User: The target is a YbaK/aminoacyl-tRNA synthetase-associated domain-containing protein from Actinomycetota. Which site matters for this 69-residue minibinder?

Target sequence: MRAPHEITQPLPSPADAVFDNALGVVQNTKNLQILAVHTQGRKLVALEKAKMSNPKIYVVGVDDAEGKGQLHVVVGSDPRTRKALMDGKFNKTAAEKYVAAVEAAASGSAPAPSTPVANHYMQKKNQIPWEDANVEPEIDLGFSWLGLVAHMH

Starting binder: QPALSPEEIEFDLRGMRILFNAYGIKDRRIWEEKFDRYLAAVEAGEEEYFAEEFEAFLDEEAALAAAAQ

This is the structural model for those sequences.
């Protein structure tokens, strides 16, 4: 991942509820699409497409910290795309906006209801079952990402 | 000769325009000043220092806008 920005945000809700909000924000945001989701593993990868700037990759995980969810978000660029001067600023702004949206969904001030989805990852237009949350699926990204959200530390 | 191609320069200028709009900076004199600073930095091989300066400028503008509310 090129020019990453990482946010760790503790939330007062249980981890599964925080993940529901994180998923709901993706599902209710235009131009975000799921590349990988595993509900029991509380892991989510989303793509933000843009015609005028580099696409953004959101790597999202939620850990359980003493009965409360800890949201982890890393936003960055695929290293295979053209290097751009302001990618770091774009990714930081996107990460901050996403975390704020999850917080707003959790508080009910800007609801983003989730829609149930099977655990899956994308290869082109095909949904493929994602069985083991600890095995990184082969999605078309220029970097390994599972380690970014694999633990609470 | 600049290290960046004309296409790479245009891509960076486009990114700056997107950020100006996202931060509500509509004064085109400010846009042109920052474009000129970017182009001078590219010619000097100092575009990474310009990126830091531009990010700091945007952060200051956001802080000033928040303080005015």
């Amino acid at each position: 991942m090129r020019a990453p920005h990482e946010i760790t945000q503790p939330l007062p809700s249980p981890a599964d509820a925080v993940f529901d909000n994180a998923l709901g924000v993706v599902q209710n945001t235009k131009n975000l699409q799921i590349l990988a989701v595993h509900t029991q593993g509380r892991k989510l990868v989303a793509l933000e497409k843009a015609k005028m700037s580099n696409p953004k990759i959101y790597v999202v995980g939620v850990d359980d910290a003493e009965g409360k969810g800890q949201l982890h978000v890393v936003v960055g660029s695929d290293p295979r795309t053209r290097k751009a001067l302001m990618d770091g600023k774009f990714n930081k702004t996107a990460a901050e906006k996403y975390v704020a949206a999850v917080e707003a969904a959790a508080s009910g001030s800007a609801p983003a209801p989730s829609t149930p989805v099977a655990n899956h990852y994308m290869q082109k237009k095909n949904q493929i079952p994602w069985e083991d949350a600890n095995v990184e699926p082969e999605i078309d990204l220029g970097f390994s990402w599972l380690g970014l959200v694999a633990h609470m530390h | 000769q600049p290290a960046l191609s004309p296409e790479e320069i245009e891509f960076d200028l486009r990114g700056m325009r997107i950020l100006f709009n996202a931060y509500g900076i509509k004064d085109r004199r400010i846009w042109e000043e920052k474009f000129d600073r970017y182009l001078a930095a590219v010619e000097a091989g100092e575009e990474e220092y310009f990126a830091e300066e531009f990010e700091a400028f945007l952060d200051e503008e956001a802080a000033l806008a928040a303080a005015a509310q």

Advisor: The site combines target loop residues Met52, Ser53, Asn54, Arg82, Ala84, Leu85 and Met86 with helical Lys89, Phe90 and Thr93. Every structure here, and every gain, loss or lack of change, is computed rather than measured. Each round mutates the best binder so far, called the parent.

User: The starting binder has no reliable pose, so its contacts are unknown. Would you expect Glu47 to Lys and Leu58 to Trp, in its helix 3, to loosen its hold?

Advisor: Yes, the predicted hold loosens. The variant has no reliable pose either, so contacts cannot explain why.

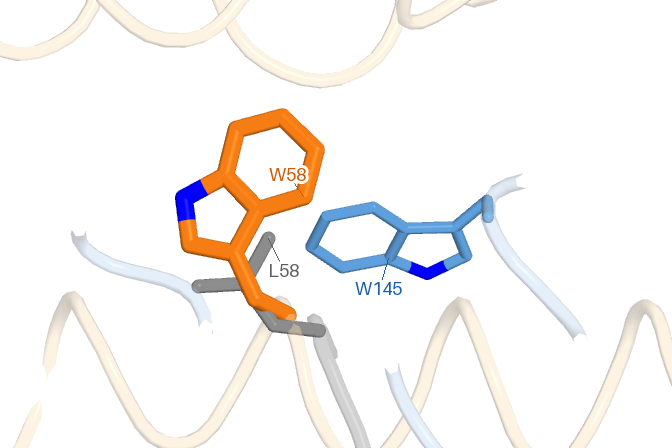
Leu58 to Trp near target Trp145, with the old binder laid onto the new pose, the old side chain gray, the new one orange and the target blue. Only one of the repeated predictions is pictured each time, with dashes for its possible hydrogen bonds; only those that persist from model to model count as bonds in the text.

User: I'm considering Ala51 to Arg, also in helix 3 and without known contacts. Does it bind better or worse than the parent?

Advisor: Far better, by prediction, and it becomes the parent. The binder now takes a defined pose, with Arg51 against target Leu85. Arginine's long hydrocarbon stem probably reaches a surface that alanine cannot.

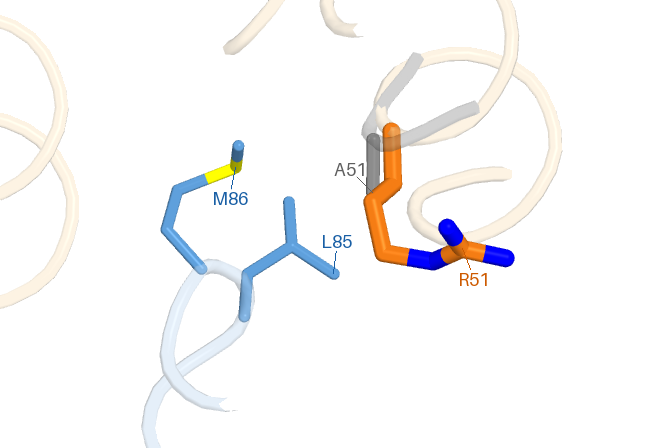
Ala51 to Arg beside target Leu85 and Met86.

User: In helix 1, Glu7 grazes target Arg82, and Phe11 lies against target Ser53, Asn54, Arg82 and Ala84. In helix 3, Phe54 meets target Met86, while Leu58 has no lasting contact. Could Glu7 to Asp, Phe11 to Ile, Phe54 to Val and Leu58 to His weaken the interaction?

Advisor: Yes, predicted binding weakens greatly, and the pose becomes uncertain. Replacing two aromatic rings with smaller, branched side chains may leave gaps, though no mutation is isolated.

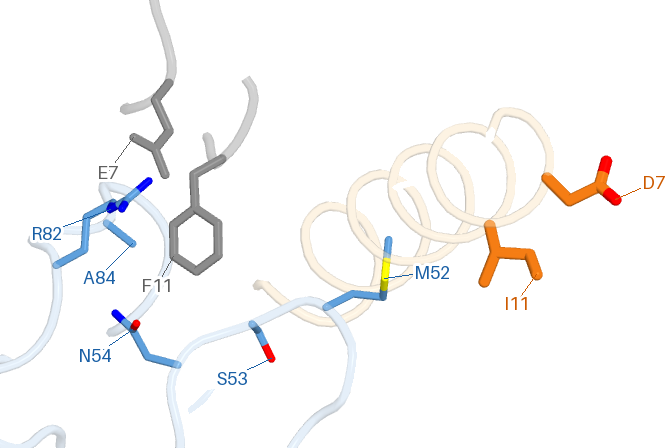
Phe11 to Ile and Glu7 to Asp, laid onto the parent's pose, near target Ser53, Asn54, Arg82 and Ala84.

User: Binder Phe11 covers that same patch, Ile18 in helix 1 touches target Met52 and Phe90, and Glu48 in helix 3 brushes target Leu85. Would Phe11 to Asn, Ile18 to Thr and Glu48 to Gln change binding?

Advisor: Yes, it is predicted to be much weaker, with no dependable pose. Polar side chains at 11 and 18 probably strip helix 1 of useful hydrophobic surface.

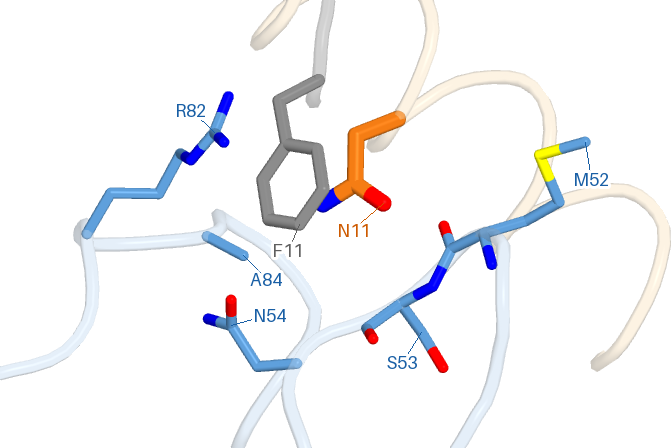
Phe11 to Asn among target Met52, Ser53, Asn54, Arg82 and Ala84.

User: On helix 1, Arg14 touches target Met52, and Leu19 touches target Met86, Lys89 and Phe90. Binder Phe50 and Phe54 meet target Leu85 and Met86, respectively. Would Arg14 to Ala, Leu19 to Phe, Phe50 to Met and Phe54 to Leu loosen the hold?

Advisor: Yes, the modelled hold loosens. The pose shifts: Ala14 only grazes target Met52, Phe19 loses target Phe90, Met50 disengages and Leu54 moves to target Leu85. Binder Phe11 gains target Met52, and binder Met16 gains target Leu85 and Met86, but binder Tyr23 loses its hydrogen bond and packing with target Lys89. Shape seems to matter beyond hydrophobicity alone.

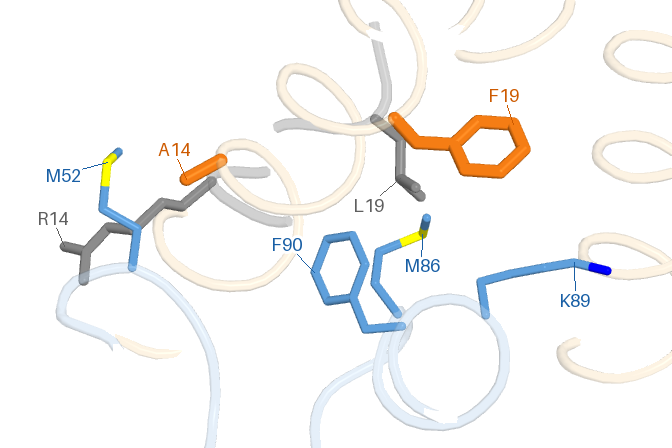
Leu19 to Phe and Arg14 to Ala with target Met52, Met86, Lys89 and Phe90.

User: Binder Tyr23 in helix 1 rests on and hydrogen-bonds to target Lys89. Neighboring Ala22 and loop residue Ile25 make no stable contact. Is a variant with Ala22 to Glu, Tyr23 to Phe and Ile25 to Val better or worse?

Advisor: Better; predicted binding improves, and all three carry forward. Glu22 forms a salt bridge with target Lys97, while Phe23 stays against target Lys89 without the hydrogen bond. The charge pair may help, and the hydroxyl appears dispensable here.

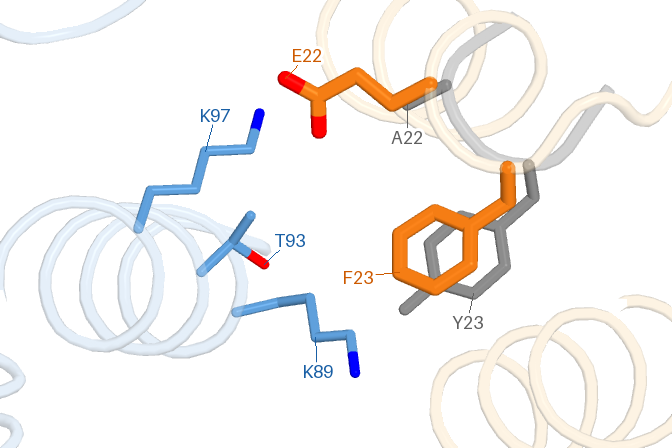
Tyr23 to Phe and Ala22 to Glu with target Lys89, Thr93 and Lys97.

User: Binder Arg14 meets target Met52, Arg51 meets target Leu85, and Trp31 in helix 2 has no regular partner. Could Arg14 to Ala, Trp31 to Arg and Arg51 to Lys weaken the interaction?

Advisor: Yes, it is expected to weaken. Ala14 still touches target Met52, which binder Phe11 also gains. Lys51 reaches target Leu85 and Met86, while binder Glu55 loses that methionine. That loss might matter, but the contacts give no clear explanation.

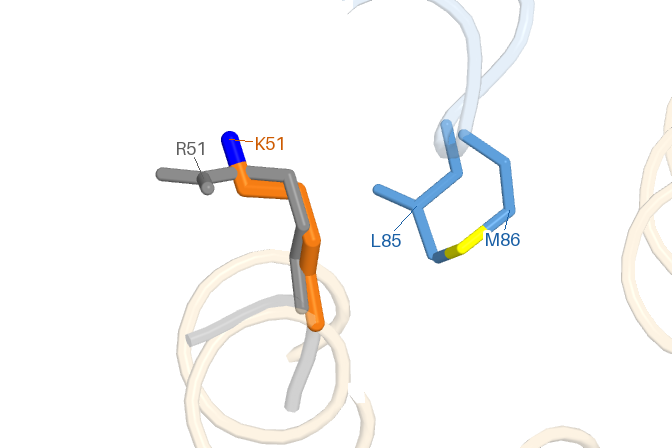
Arg51 to Lys beside target Leu85 and Met86.

User: Neither Asn21 in helix 1 nor Glu61 in helix 3 steadily touches the target. Would Asn21 to Ser and Glu61 to His leave it binding any differently?

Advisor: Yes, more strongly in the prediction, making this the parent. Neither new residue engages the target, and binder Glu55 again loses target Met86, so contacts don't account for the gain.

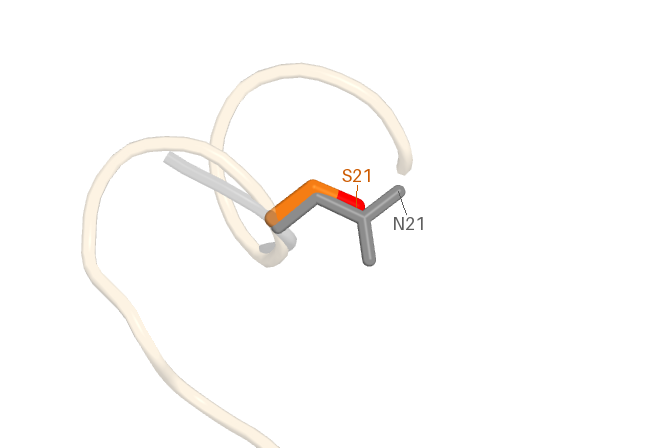
Asn21 to Ser, with no target residue close enough to draw.

User: Along helix 1, Glu7 brushes target Arg82, Phe11 covers its loop patch, and Met16 grazes target Met86. Binder Asp12 lies against target Leu85 and hydrogen-bonds to its backbone. Would you expect Glu7 to Asp, Phe11 to Met, Asp12 to Gln and Met16 to Ile to loosen the hold?

Advisor: Yes, the computed hold loosens sharply, leaving no trustworthy pose. Methionine lacks the flat ring, and glutamine may be too long for the backbone hydrogen bond, though their effects cannot be separated.

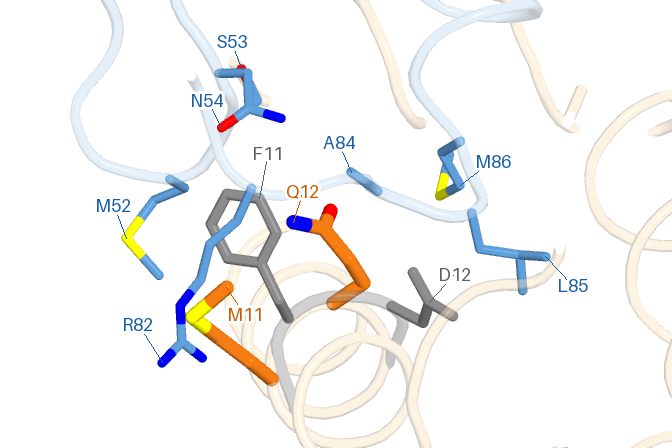
Phe11 to Met and Asp12 to Gln near target Ser53, Asn54, Arg82, Ala84 and Leu85.

User: Binder Ile18 touches target Met52 and Phe90, while Phe35 in helix 2 and Phe57 in helix 3 have no lasting target contact. If I order Ile18 to Val, Phe35 to Leu and Phe57 to Leu, is binding better or worse?

Advisor: Much worse, by prediction. Yet Val18 keeps both partners, and binder Phe11 gains target Met52. Contacts don't explain the drop; removing two rings together might disturb the binder's own packing.

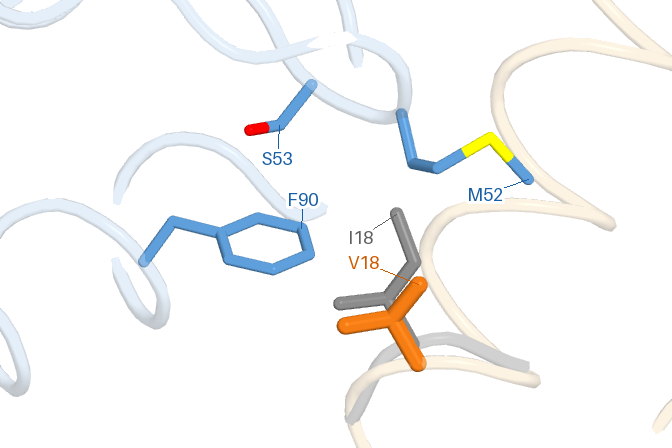
Ile18 to Val beside target Met52, Ser53 and Phe90.

User: Binder Arg14 rests on target Met52, while loop residue Gly24 and Glu33 in helix 2 lack stable target contacts. Could Arg14 to Asn, Gly24 to Ser and Glu33 to Asp weaken the interaction?

Advisor: Yes, the modelled interaction weakens severely, and no clear pose emerges. The loop may need glycine's flexibility, or aspartate may destabilize helix 2, but neither idea is tested alone.

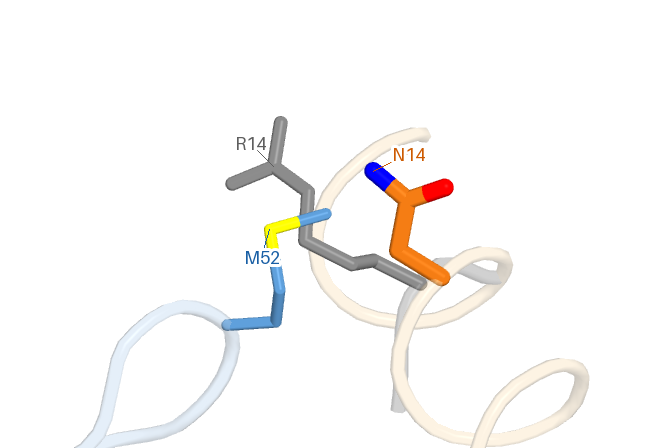
Arg14 to Asn beside target Met52.

User: Arg28 to Glu, Trp31 to Arg, Phe35 to Leu and Leu39 to Val all alter helix 2 residues without steady target partners. Would binding differ from the parent's?

Advisor: Yes, it is predicted to be stronger, and all four are kept. None engages the target, but binder Glu55 regains target Met86. The benefit may be indirect, through how helix 2 supports the other helices.

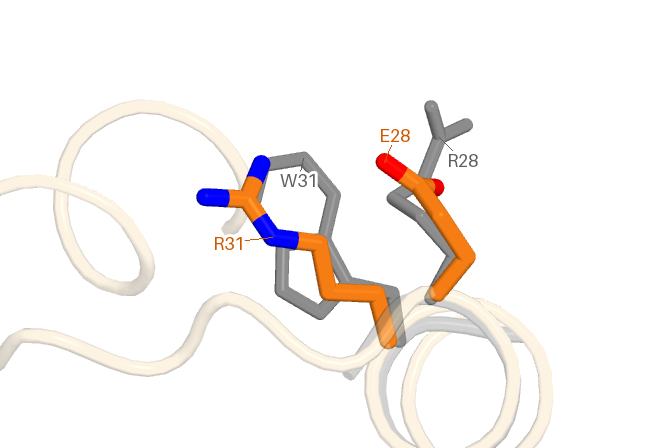
Arg28 to Glu and Trp31 to Arg, with no target residue near enough to show.

User: Binder Arg14 touches target Met52, and Glu55 in helix 3 lies against target Met86 and Lys89. Would Arg14 to Tyr and Glu55 to Ile loosen the hold?

Advisor: Yes, the predicted hold is far looser, with no reliable placement. Isoleucine removes a negative charge beside target Lys89, and tyrosine may fit poorly at 14; either could contribute.

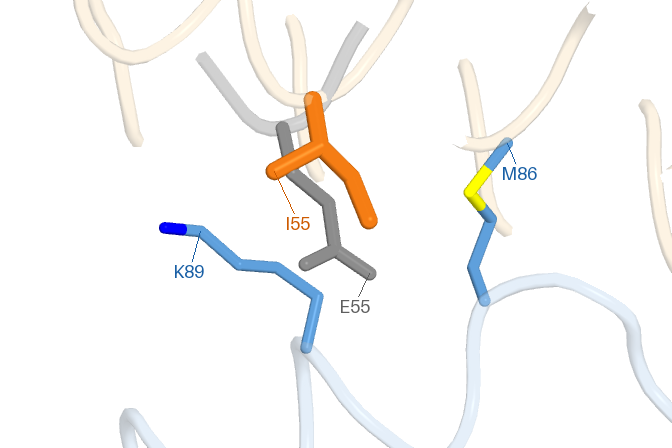
Glu55 to Ile beside target Met86 and Lys89.

User: Binder Arg14 and Ile18 share target Met52, Ile18 also meets target Phe90, and binder Glu47 rests on target Leu85. I'm weighing Arg14 to Asn, Ile18 to Val and Glu47 to Thr. Better or worse?

Advisor: Better; computed binding improves, and this becomes the parent. Asn14 and Val18 keep those partners. Thr47 only skims target Leu85, while binder Phe50 now settles against it, perhaps given room by the shorter threonine. Asn14 and Val18 each appear in an earlier losing set, so those losses likely reflect their companions or a different parent.

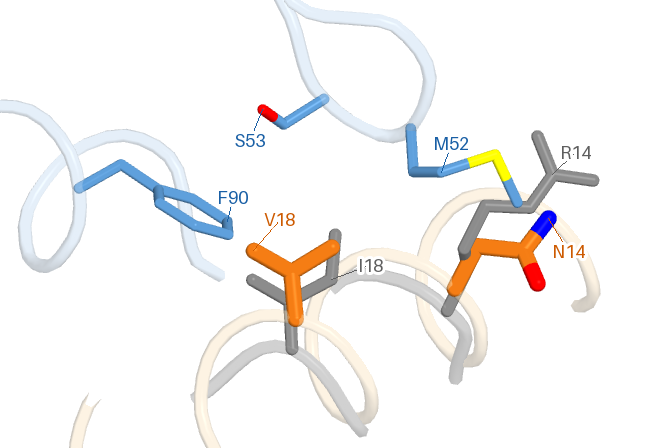
Ile18 to Val and Arg14 to Asn with target Met52, Ser53 and Phe90.

User: Binder Leu19 contacts target Met86, Lys89 and Phe90, Glu22 now just brushes target Phe90 and Thr93, and Glu55 meets target Met86 and Lys89. Could Leu19 to Phe, Glu22 to Ala and Glu55 to Asp weaken the interaction?

Advisor: Yes, it is expected to weaken greatly, and the pose is unresolved. Phenylalanine may crowd position 19, consistent with the earlier set containing it, while aspartate keeps the charge at 55 but may lack the reach.

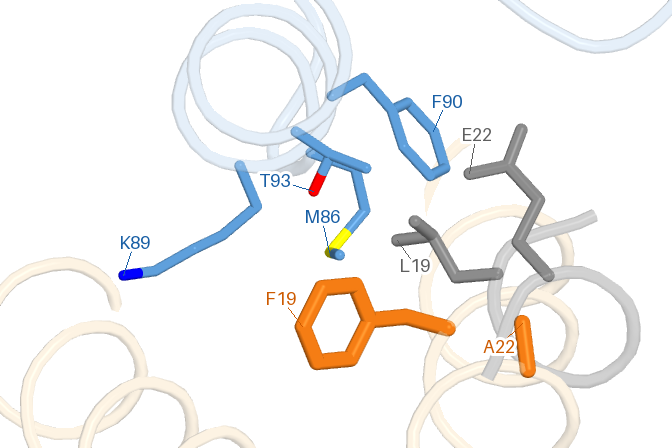
Leu19 to Phe and Glu22 to Ala with target Met86, Lys89, Phe90 and Thr93.

User: Tyr38 in helix 2 lies against target Leu85, and binder Glu55 has the same partners. Would Tyr38 to Phe and Glu55 to Ser make binding any different?

Advisor: Yes, weaker in the prediction. Phe38 keeps target Leu85. Ser55 touches and hydrogen-bonds to target Lys89, which binder Leu58 now also meets, but Ser55 misses target Met86. The new bond may not repay the lost charge and packing, though tyrosine's hydroxyl could matter too.

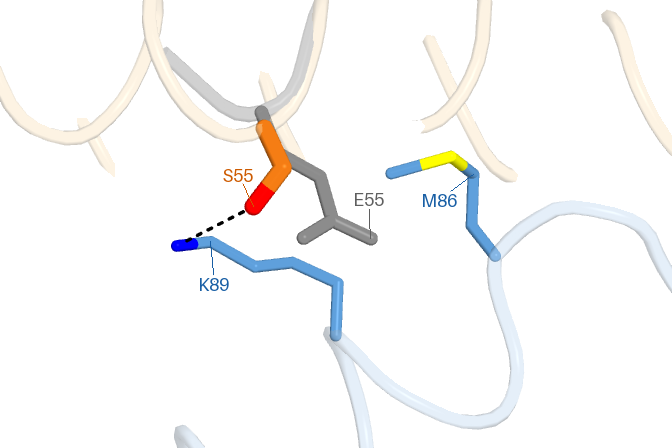
Glu55 to Ser beside target Met86 and Lys89.

User: Glu7 and Glu8 in helix 1 graze target Arg82. Binder Phe23 rests on target Lys89, which Leu58 skims. Would you expect Glu7 to Phe, Glu8 to Thr, Phe23 to Tyr and Leu58 to Phe to loosen the hold?

Advisor: Yes, the modelled hold loosens drastically, with no dependable pose. Removing two negative charges near target Arg82 may cost attraction, and the added rings may crowd the interface.

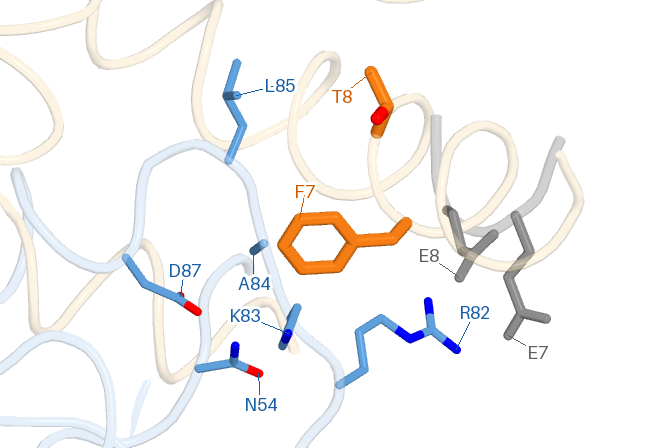
Glu8 to Thr and Glu7 to Phe, laid onto the parent's pose, near target Asn54, Arg82, Lys83 and Ala84.

User: Which design comes out best?

Advisor: The parent that gains Asn14, Val18 and Thr47. It is predicted to bind far better than the start, with a confidently modelled interface.

Final binder: QPALSPEEIEFDLNGMRVLFSEFGVKDERIREEKLDRYVAAVEAGETEYFREEFEAFLDEHAALAAAAQ

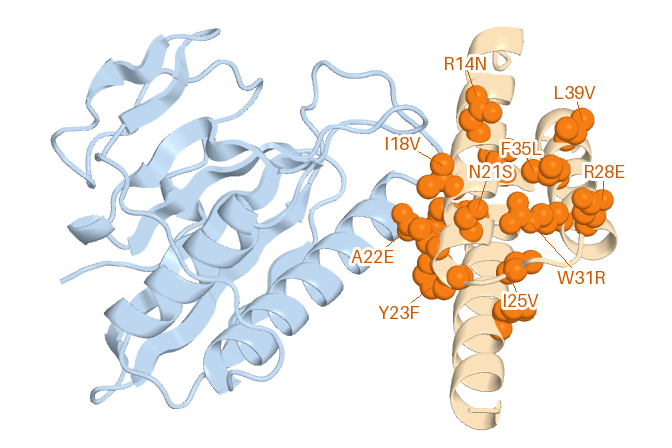
The final complex, with the target pale blue, the binder pale orange and side chains that differ from the start as orange spheres.

User: What does this target want from a binder?

Advisor: The predictions favor a largely hydrophobic face with a few polar anchors. On helix 1, that means aromatic Phe11 against target Ser53, Asn54, Arg82 and Ala84, and short Asp12 hydrogen-bonding to the backbone of target Leu85. Compact Asn14 and Val18 suffice at target Met52. Aliphatic Leu19 fits among target Met86, Lys89 and Phe90, with the ring of binder Phe23 against that lysine.

On the other helices, they favor surrounding target Leu85 with aromatic Tyr38 and Phe50 and long Arg51, the only mutation whose benefit is isolated. Binder Phe54 covers target Met86, Glu55 spans target Met86 and Lys89, and binder Asp59 forms a salt bridge with that lysine.

They disfavor sets that remove the ring at binder position 11, enlarge Leu19 to Phe, shrink Phe54 or replace Glu55, though each of these comes with other mutations. Positions away from the interface also shift predicted binding, so they should not be assumed free to change.